A lone tryptophan sat toward one end of the site, on a largely helical surface rich in tyrosines and aliphatic side chains. That surface belonged to our target, a DUF3502 domain-containing protein from Lachnospiraceae.

Here was the target: MINMPPPVDTLVPGLAFEGEDAKIVTEGTLTIGGYVSQAQVQFIDGNLDIEKDWDAYIQKLKDMGVEEYIAAYQRGYDAYMAAAEAAGN

And here was the starting minibinder, 83 residues long: MKNFLALLSFLHEVVGPHEFSKVLKILLFNPRLYYLTVKVMKEEDPKKQEKILKKMEKEAKKLSKKDRKVFEKFIKKIKKFLQ

Structure prediction before any mutation:
Amino acid sequence: MINMPPPVDTLVPGLAFEGEDAKIVTEGTLTIGGYVSQAQVQFIDGNLDIEKDWDAYIQKLKDMGVEEYIAAYQRGYDAYMAAAEAAGN
Amino acid sequence: MKNFLALLSFLHEVVGPHEFSKVLKILLFNPRLYYLTVKVMKEEDPKKQEKILKKMEKEAKKLSKKDRKVFEKFIKKIKKFLQ
């Protein structure tokens, strides 16, 4: 059974992603979240060393599109904040 | 994966829209802070929560000046949320 990410707009009303950002966030949550979860187990178990393996860990995140993932989330929040400010709420 | 989804929900609830992405980036790029944040998020005993928060403050001192300011604000919001 595939775990689906929770709807991001249930905690911040009106948060909606424009264009391809919804896909980036949904897919990134699965791929990046899955990798981070695996890496955490390995760091805790000592199979990865934070000092020795940090560069490889960061590069893997970048290869999976973590910078695009974070940017897509930020665009969603920027649009939400702009809409709220314009409405005077 | 369960912890990551719970973390996203936790960040949505605790951190305002200005800080969500900044805190998420810090957590993804800093495994010790990620671990401690998940740990405090799951902890119910206030004395253990305080102990974990102190470890988070100590670990945050290793961040760049910019990221440290962001993460220290996050720690304050966690403390307020847990009250």

Every structure and every shift in binding came from computation, with nothing measured. A script chose mutations in the binder and applied them to the best design so far, which we'll call the parent. Mutations were carried forward only when a variant beat its parent.

## Variant 1

We began with tryptophan in place of Met1, leucine in place of Phe4, tyrosine in place of Ser9 and alanine in place of Tyr34. Predicted affinity fell far below the parent's.

Phe4 had rested on the target's Thr29, Gly33 and Tyr69, and Tyr34 on its Val36 and Gln40. Removing both rings may have cost too much buried surface, but no reliable complex emerged to show it.

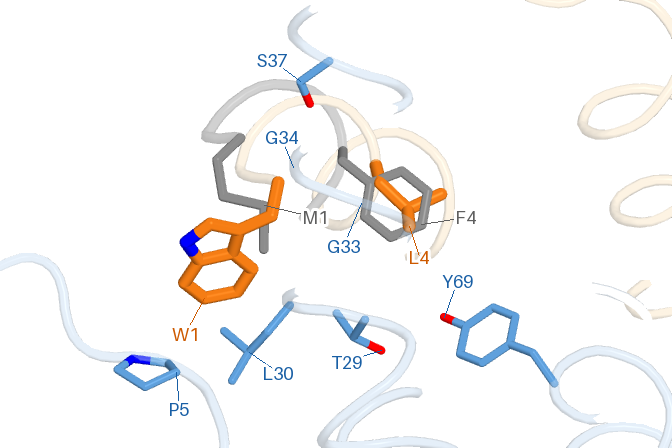
Tryptophan in place of Met1 and leucine in place of Phe4, old side chains gray and new ones orange, with target residues including Thr29, Gly33 and Tyr69 in blue. Only one of the repeated predictions is pictured each time, with dashes for its possible hydrogen bonds; the description keeps to bonds found in a majority of the models.

## Variant 2

According to the structural model, glutamate in place of Leu8, Phe20 and Phe29, with alanine in place of His12, sharply decreased binding.

The binder could no longer be placed with confidence. Phe20 had covered the target's Tyr73 and Tyr77, and Phe29 its Ile58, Leu61 and Val66. Such greasy surfaces probably offered a carboxylate little in return for shedding water.

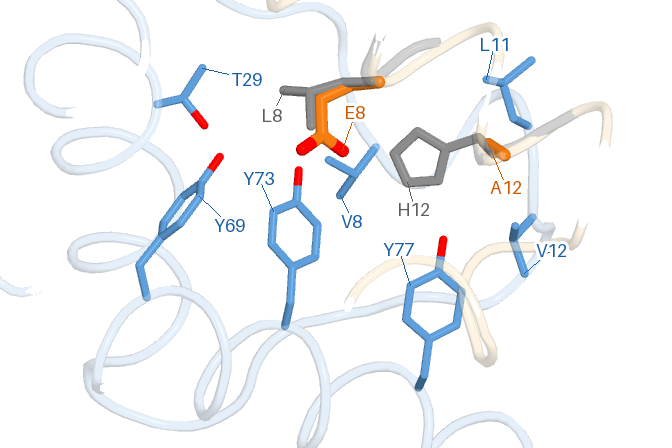
Alanine in place of His12 and glutamate in place of Leu8, laid onto the parent's pose near target Leu11, Tyr73 and Tyr77.

## Variant 3

Judged against the parent, leucine in place of Phe29 and phenylalanine in place of Tyr34 conferred diminished predicted binding.

Phe34 kept the packing its predecessor had. Leu29, though, held only the target's Ile58, losing Leu61, Val66 and a backbone hydrogen bond to that lone tryptophan, Trp54. Spanning this patch seemed to take a ring.

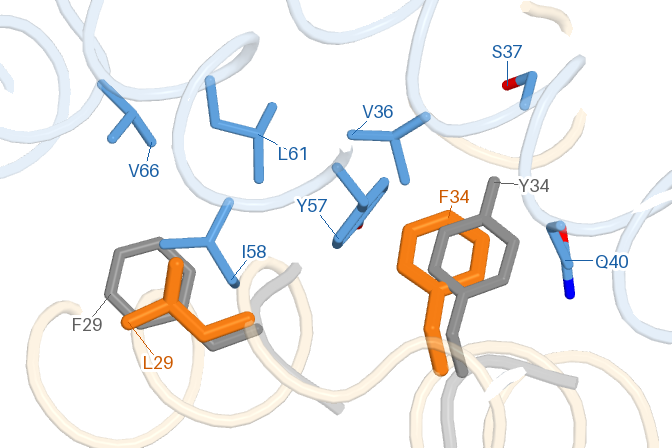
Leucine in place of Phe29 and phenylalanine in place of Tyr34, with target Val36, Gln40 and Ile58.

## Variant 4

With tryptophan in place of His12 and asparagine in place of Ser21, affinity was expected to sink far below the parent's.

His12 had touched the target's Leu11 and hydrogen-bonded to its Tyr77. Trp12 lay instead along the target loop from Val12 to Leu15, and binder Phe20 also lost Tyr77. Asn21 still bonded to target Gln74, though no longer to its backbone. Either larger side chain may have disturbed the fit.

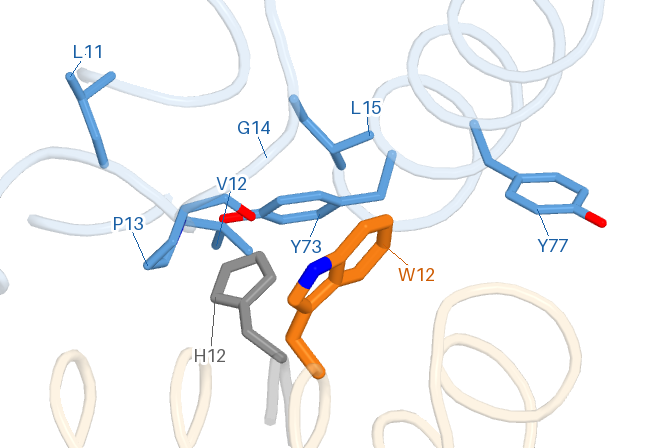
Tryptophan in place of His12, with target Leu11 through Leu15 and Tyr77.

## Variant 5

For histidine in place of Leu5, isoleucine in place of Ser9 and Phe29, and valine in place of Phe20, the model expected binding to fall steeply.

No trustworthy arrangement was found. Short, branched side chains plausibly could not cover the target's Tyr73 or its patch around Leu61 as the two phenylalanines had.

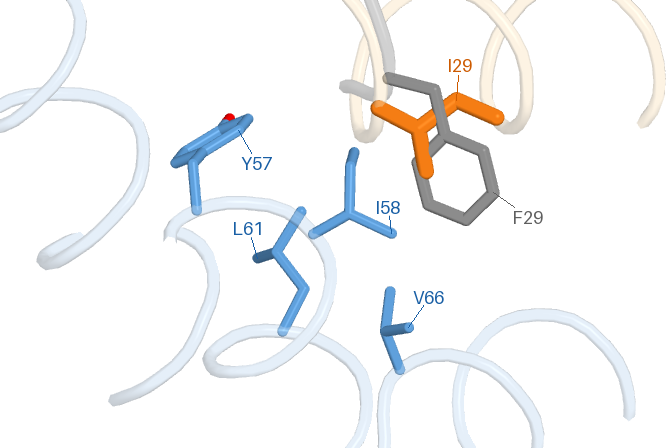
Isoleucine in place of Phe29, near target Ile58, Leu61 and Val66.

## Variant 6

Once the binder had tryptophan in place of Met1, glutamine in place of Leu8, tyrosine in place of Ser9 and phenylalanine in place of Tyr34, the modelled interaction was badly undermined.

Gln8 gained hydrogen bonds to the target's Tyr69 and Tyr73, and Tyr9 reached its Pro13, but Trp1 lost methionine's hold on target Thr29 and Leu30. Burying glutamine's amide may also have cost more than its new bonds repaid.

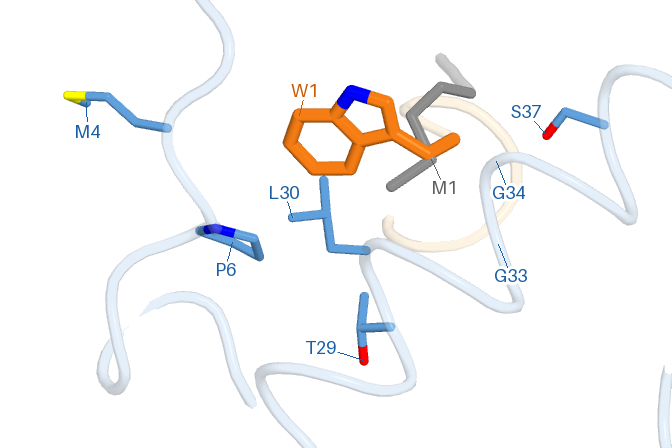
Tryptophan in place of Met1, near target Thr29, Gly33 and Ser37.

## Variant 7

For the variant with glutamine in place of Phe4 and isoleucine in place of Pro17, computed affinity fell relative to the parent.

Ile17 kept proline's partners. Gln4 traded packing on the target's Thr29 and Tyr69 for a hydrogen bond to that tyrosine, while binder Met1 lost its bond to target Ser37. The missing ring was the likelier cause.

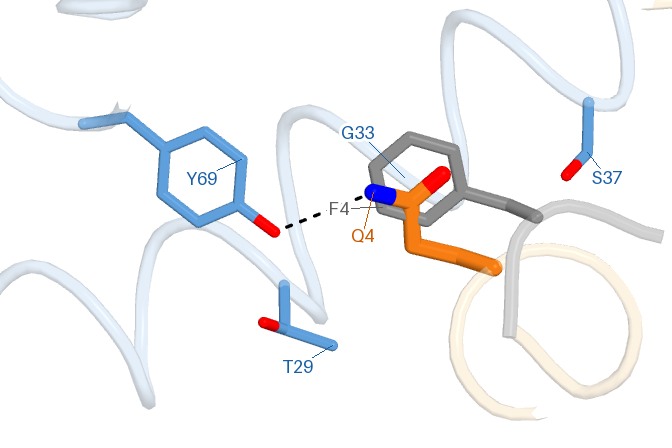
Glutamine in place of Phe4, with target Thr29, Gly33 and Tyr69.

## Variant 8

According to the model, serine in place of Met1, isoleucine in place of Leu5, proline in place of Ser21 and histidine in place of Tyr35 increased binding. This became the parent.

Ser1 hydrogen-bonded to the target's Ser37, and His35 to its Gln40. Ile5 moved from target Pro5 to Pro6 and Leu11. Pro21 gave up serine's hydrogen bonds but lay against target Gln74 and Tyr77, and binder Leu28 broadened its nonpolar contacts. No single mutation could claim the gain.

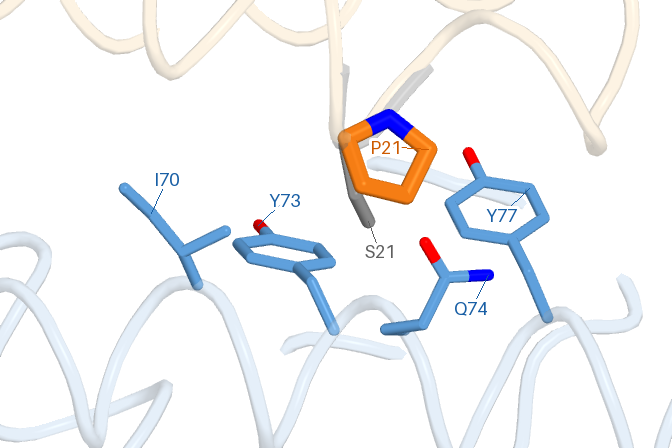
Proline in place of Ser21, with target Tyr73, Gln74 and Tyr77.

## Variant 9

Against this parent, threonine in place of Phe4, methionine in place of His12, leucine in place of Pro31 and tryptophan in place of Arg32 conferred much weaker predicted binding.

The binder's position became uncertain. Compact Pro31 had nestled against the target's Gln40, Phe43 and Tyr57, where leucine may have fitted poorly, and the Phe4 ring was gone again.

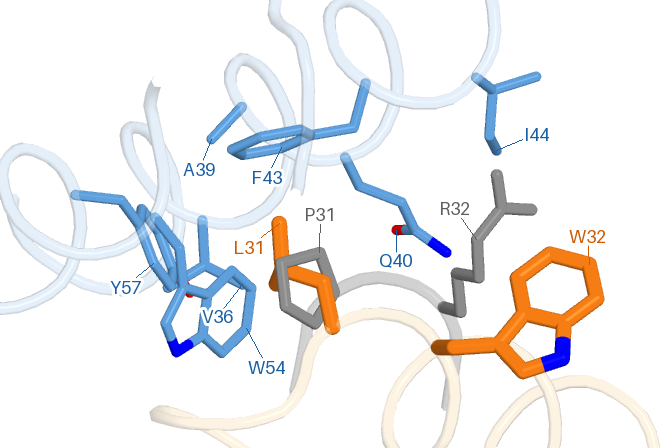
Leucine in place of Pro31 and tryptophan in place of Arg32, near target Phe43, Ile44 and Tyr57.

## Variant 10

With glycine in place of Ser9, valine in place of His12, isoleucine in place of Phe29 and lysine in place of Arg32, predicted affinity sank far below the parent's.

There was no dependable structure to inspect. Glycine and valine may have loosened the binder's first helix, while position 29 lost the ring that had faced the target's Leu61 and Val66.

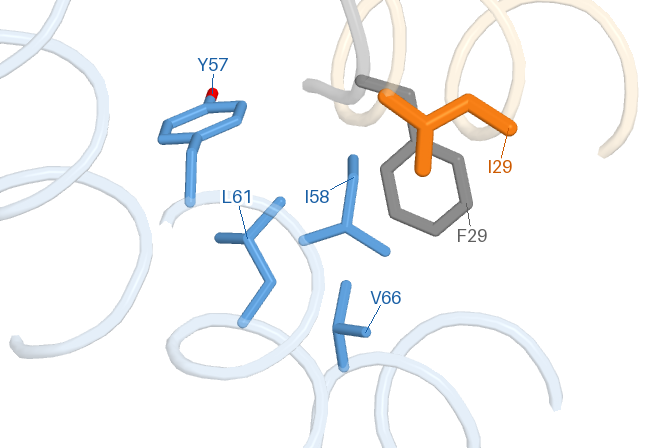
Isoleucine in place of Phe29, beside target Tyr57, Leu61 and Val66.

## Variant 11

For tyrosine in place of both His12 and Phe29, the model expected binding to rise, and both mutations were carried forward.

His12 had by now settled on the target's Val12 and Pro13. Tyr12 kept those, reached target Tyr77 and hydrogen-bonded to the Pro13 backbone. Tyr29 simply preserved phenylalanine's contacts. That pointed toward position 12, where tyrosine could both pack and bond, although neither mutation was tested alone.

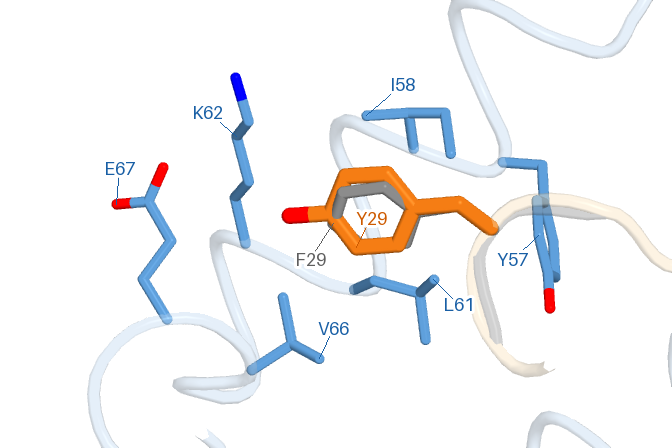
Tyrosine in place of Phe29, with target Ile58, Leu61 and Val66.

## Variant 12

Once we had arginine in place of Lys25, phenylalanine in place of Tyr29, tyrosine in place of His35 and isoleucine in place of Glu59, the computed interaction weakened.

Arg25 still touched target Ile70, and Ile59 made no lasting contact. But position 35 lost its hydrogen bond to the target's Gln40, and position 29 its backbone bond to Trp54, which could explain the decline.

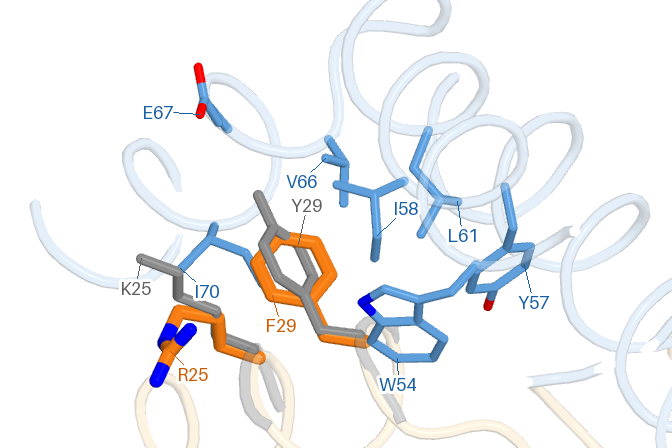
Phenylalanine in place of Tyr29 and arginine in place of Lys25, with target Trp54, Val66 and Ile70.

## Variant 13

For the variant with methionine in place of Leu8 and tyrosine in place of Leu24, predicted affinity dropped steeply.

Leu8 had only grazed the target, whereas Leu24 had sat against its Ile70 and Tyr73. Tyrosine was perhaps too large there, though without a credible complex that remained a guess.

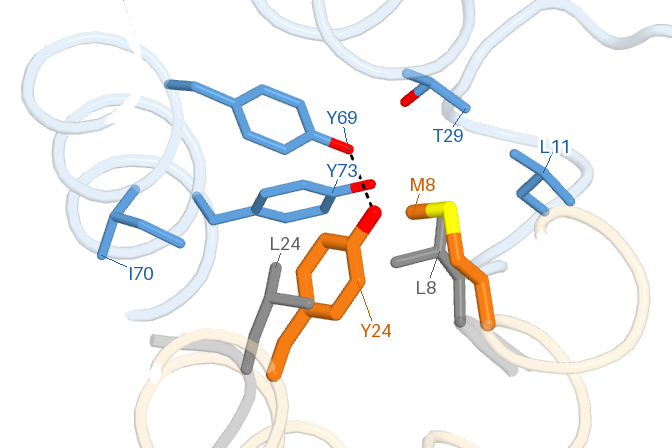
Methionine in place of Leu8 and tyrosine in place of Leu24, near target Leu11, Ile70 and Tyr73.

## Variant 14

According to the model, glutamate in place of His18, isoleucine in place of Leu28, and tyrosine in place of Arg32 and Phe81 increased binding. All four passed into the new parent.

Ile28 let go of the target's Ile32 but added Leu61 and Val66, keeping Val36, Tyr69 and a backbone bond to Tyr57. Its different branching may have suited this hydrophobic hollow. Glu18 reached target Tyr77, Tyr32 shifted from target Ile50 to Ile44, and Tyr81 made no steady contact. Their contributions could not be separated.

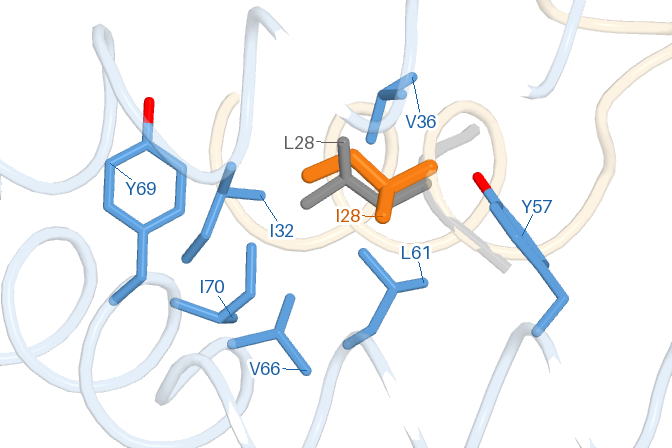
Isoleucine in place of Leu28, among target Val36, Leu61, Val66 and Tyr69.

## Variant 15

Judged against that parent, leucine in place of Tyr12, tryptophan in place of Glu18, tyrosine in place of Pro21 and arginine in place of Leu24 conferred greatly diminished predicted binding.

No convincing placement survived. Leucine lacked the hydroxyl of Tyr12, a residue then bonded to the backbone of target Gly14, and arginine presumably brought charge against target Ile70 and Tyr73.

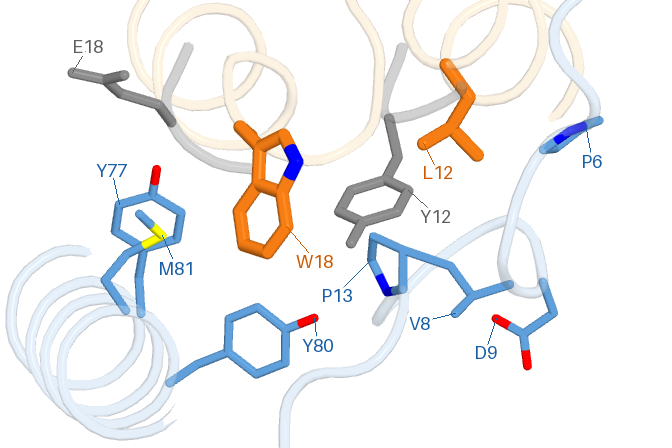
Leucine in place of Tyr12 and tryptophan in place of Glu18, near target Pro13 and Tyr77.

## Variant 16

With phenylalanine in place of Leu8 and Ile28, histidine in place of Glu18 and tyrosine in place of His35, affinity was expected to sink far below the parent's.

Ile28 had been closely surrounded, and Leu8 had come to rest on the target's Leu11 and Thr29. Rings may have crowded both spots, but the modelled complex was too uncertain to tell.

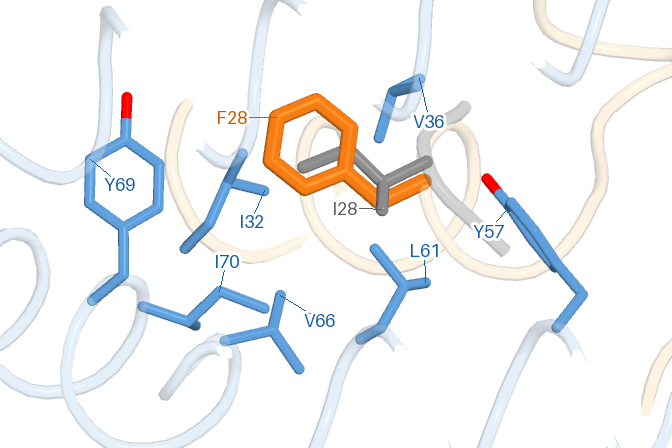
Phenylalanine in place of Ile28, among target Val36, Tyr57 and Tyr69.

## Variant 17

For leucine in place of Ser1 and valine in place of Ile5, the model expected binding to fall sharply.

Val5 kept the target's Leu11 but lost Pro6, and binder Tyr34 lost a hydrogen bond to target Ser37. Leu1 bonded to that serine through its backbone and gained packing on target Leu30 and Gly33. These modest shifts did not fully explain so large a drop.

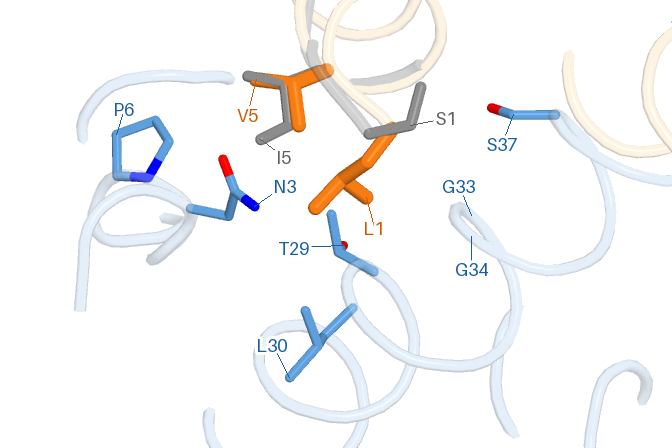
Leucine in place of Ser1 and valine in place of Ile5, with target Pro6, Leu30 and Ser37.

## Variant 18

Once the binder had lysine in place of Glu18, isoleucine in place of Pro21, arginine in place of Lys25 and tyrosine in place of His35, the predicted interaction was undermined.

Lys18 stayed on the target's Tyr77, and Ile21 touched more than proline had. However, binder Leu24 and Arg25 slipped away from target Ile70, and Tyr35 lost target Gln40. Those losses apparently outweighed the added packing.

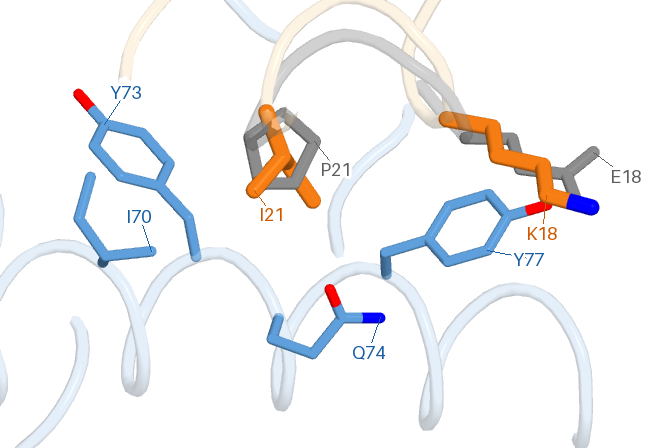
Isoleucine in place of Pro21 and lysine in place of Glu18, with target Tyr73, Gln74 and Tyr77.

## What the target favored

The best design overall was variant 14, combining its own mutations with those of variants 8 and 11. It was predicted to bind far better than the start, through a confidently modelled interface.

Its sequence was: SKNFIALLSFLYEVVGPEEFPKVLKILIYNPYLYHLTVKVMKEEDPKKQEKILKKMEKEAKKLSKKDRKVFEKFIKKIKKYLQ

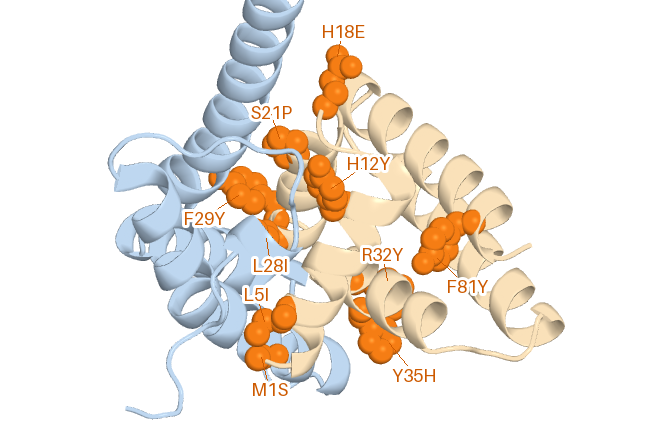
The whole final complex, target pale blue and binder pale orange, with side chains that differ from the start as orange spheres.

Because mutations always came in groups, our lessons are inferences. The predictions favored aromatic rings at binder positions 4, 20 and 29, facing the target's Tyr69, Tyr73 and the patch around Ile58, respectively. Between them they favored aliphatic side chains, the binder's Ile5, Leu8, Leu24 and Ile28, with compact prolines at 21 and 31. Around this core they favored hydrogen-bonding partners: Ser1 and Tyr34 for the target's Ser37, His35 for its Gln40, and Tyr12 for its loop backbone.

The things to avoid, by these predictions, were shrinking the aromatic anchors, putting charge or extra bulk at binder positions 8 and 24, enlarging Ile28, and exchanging His35 for tyrosine.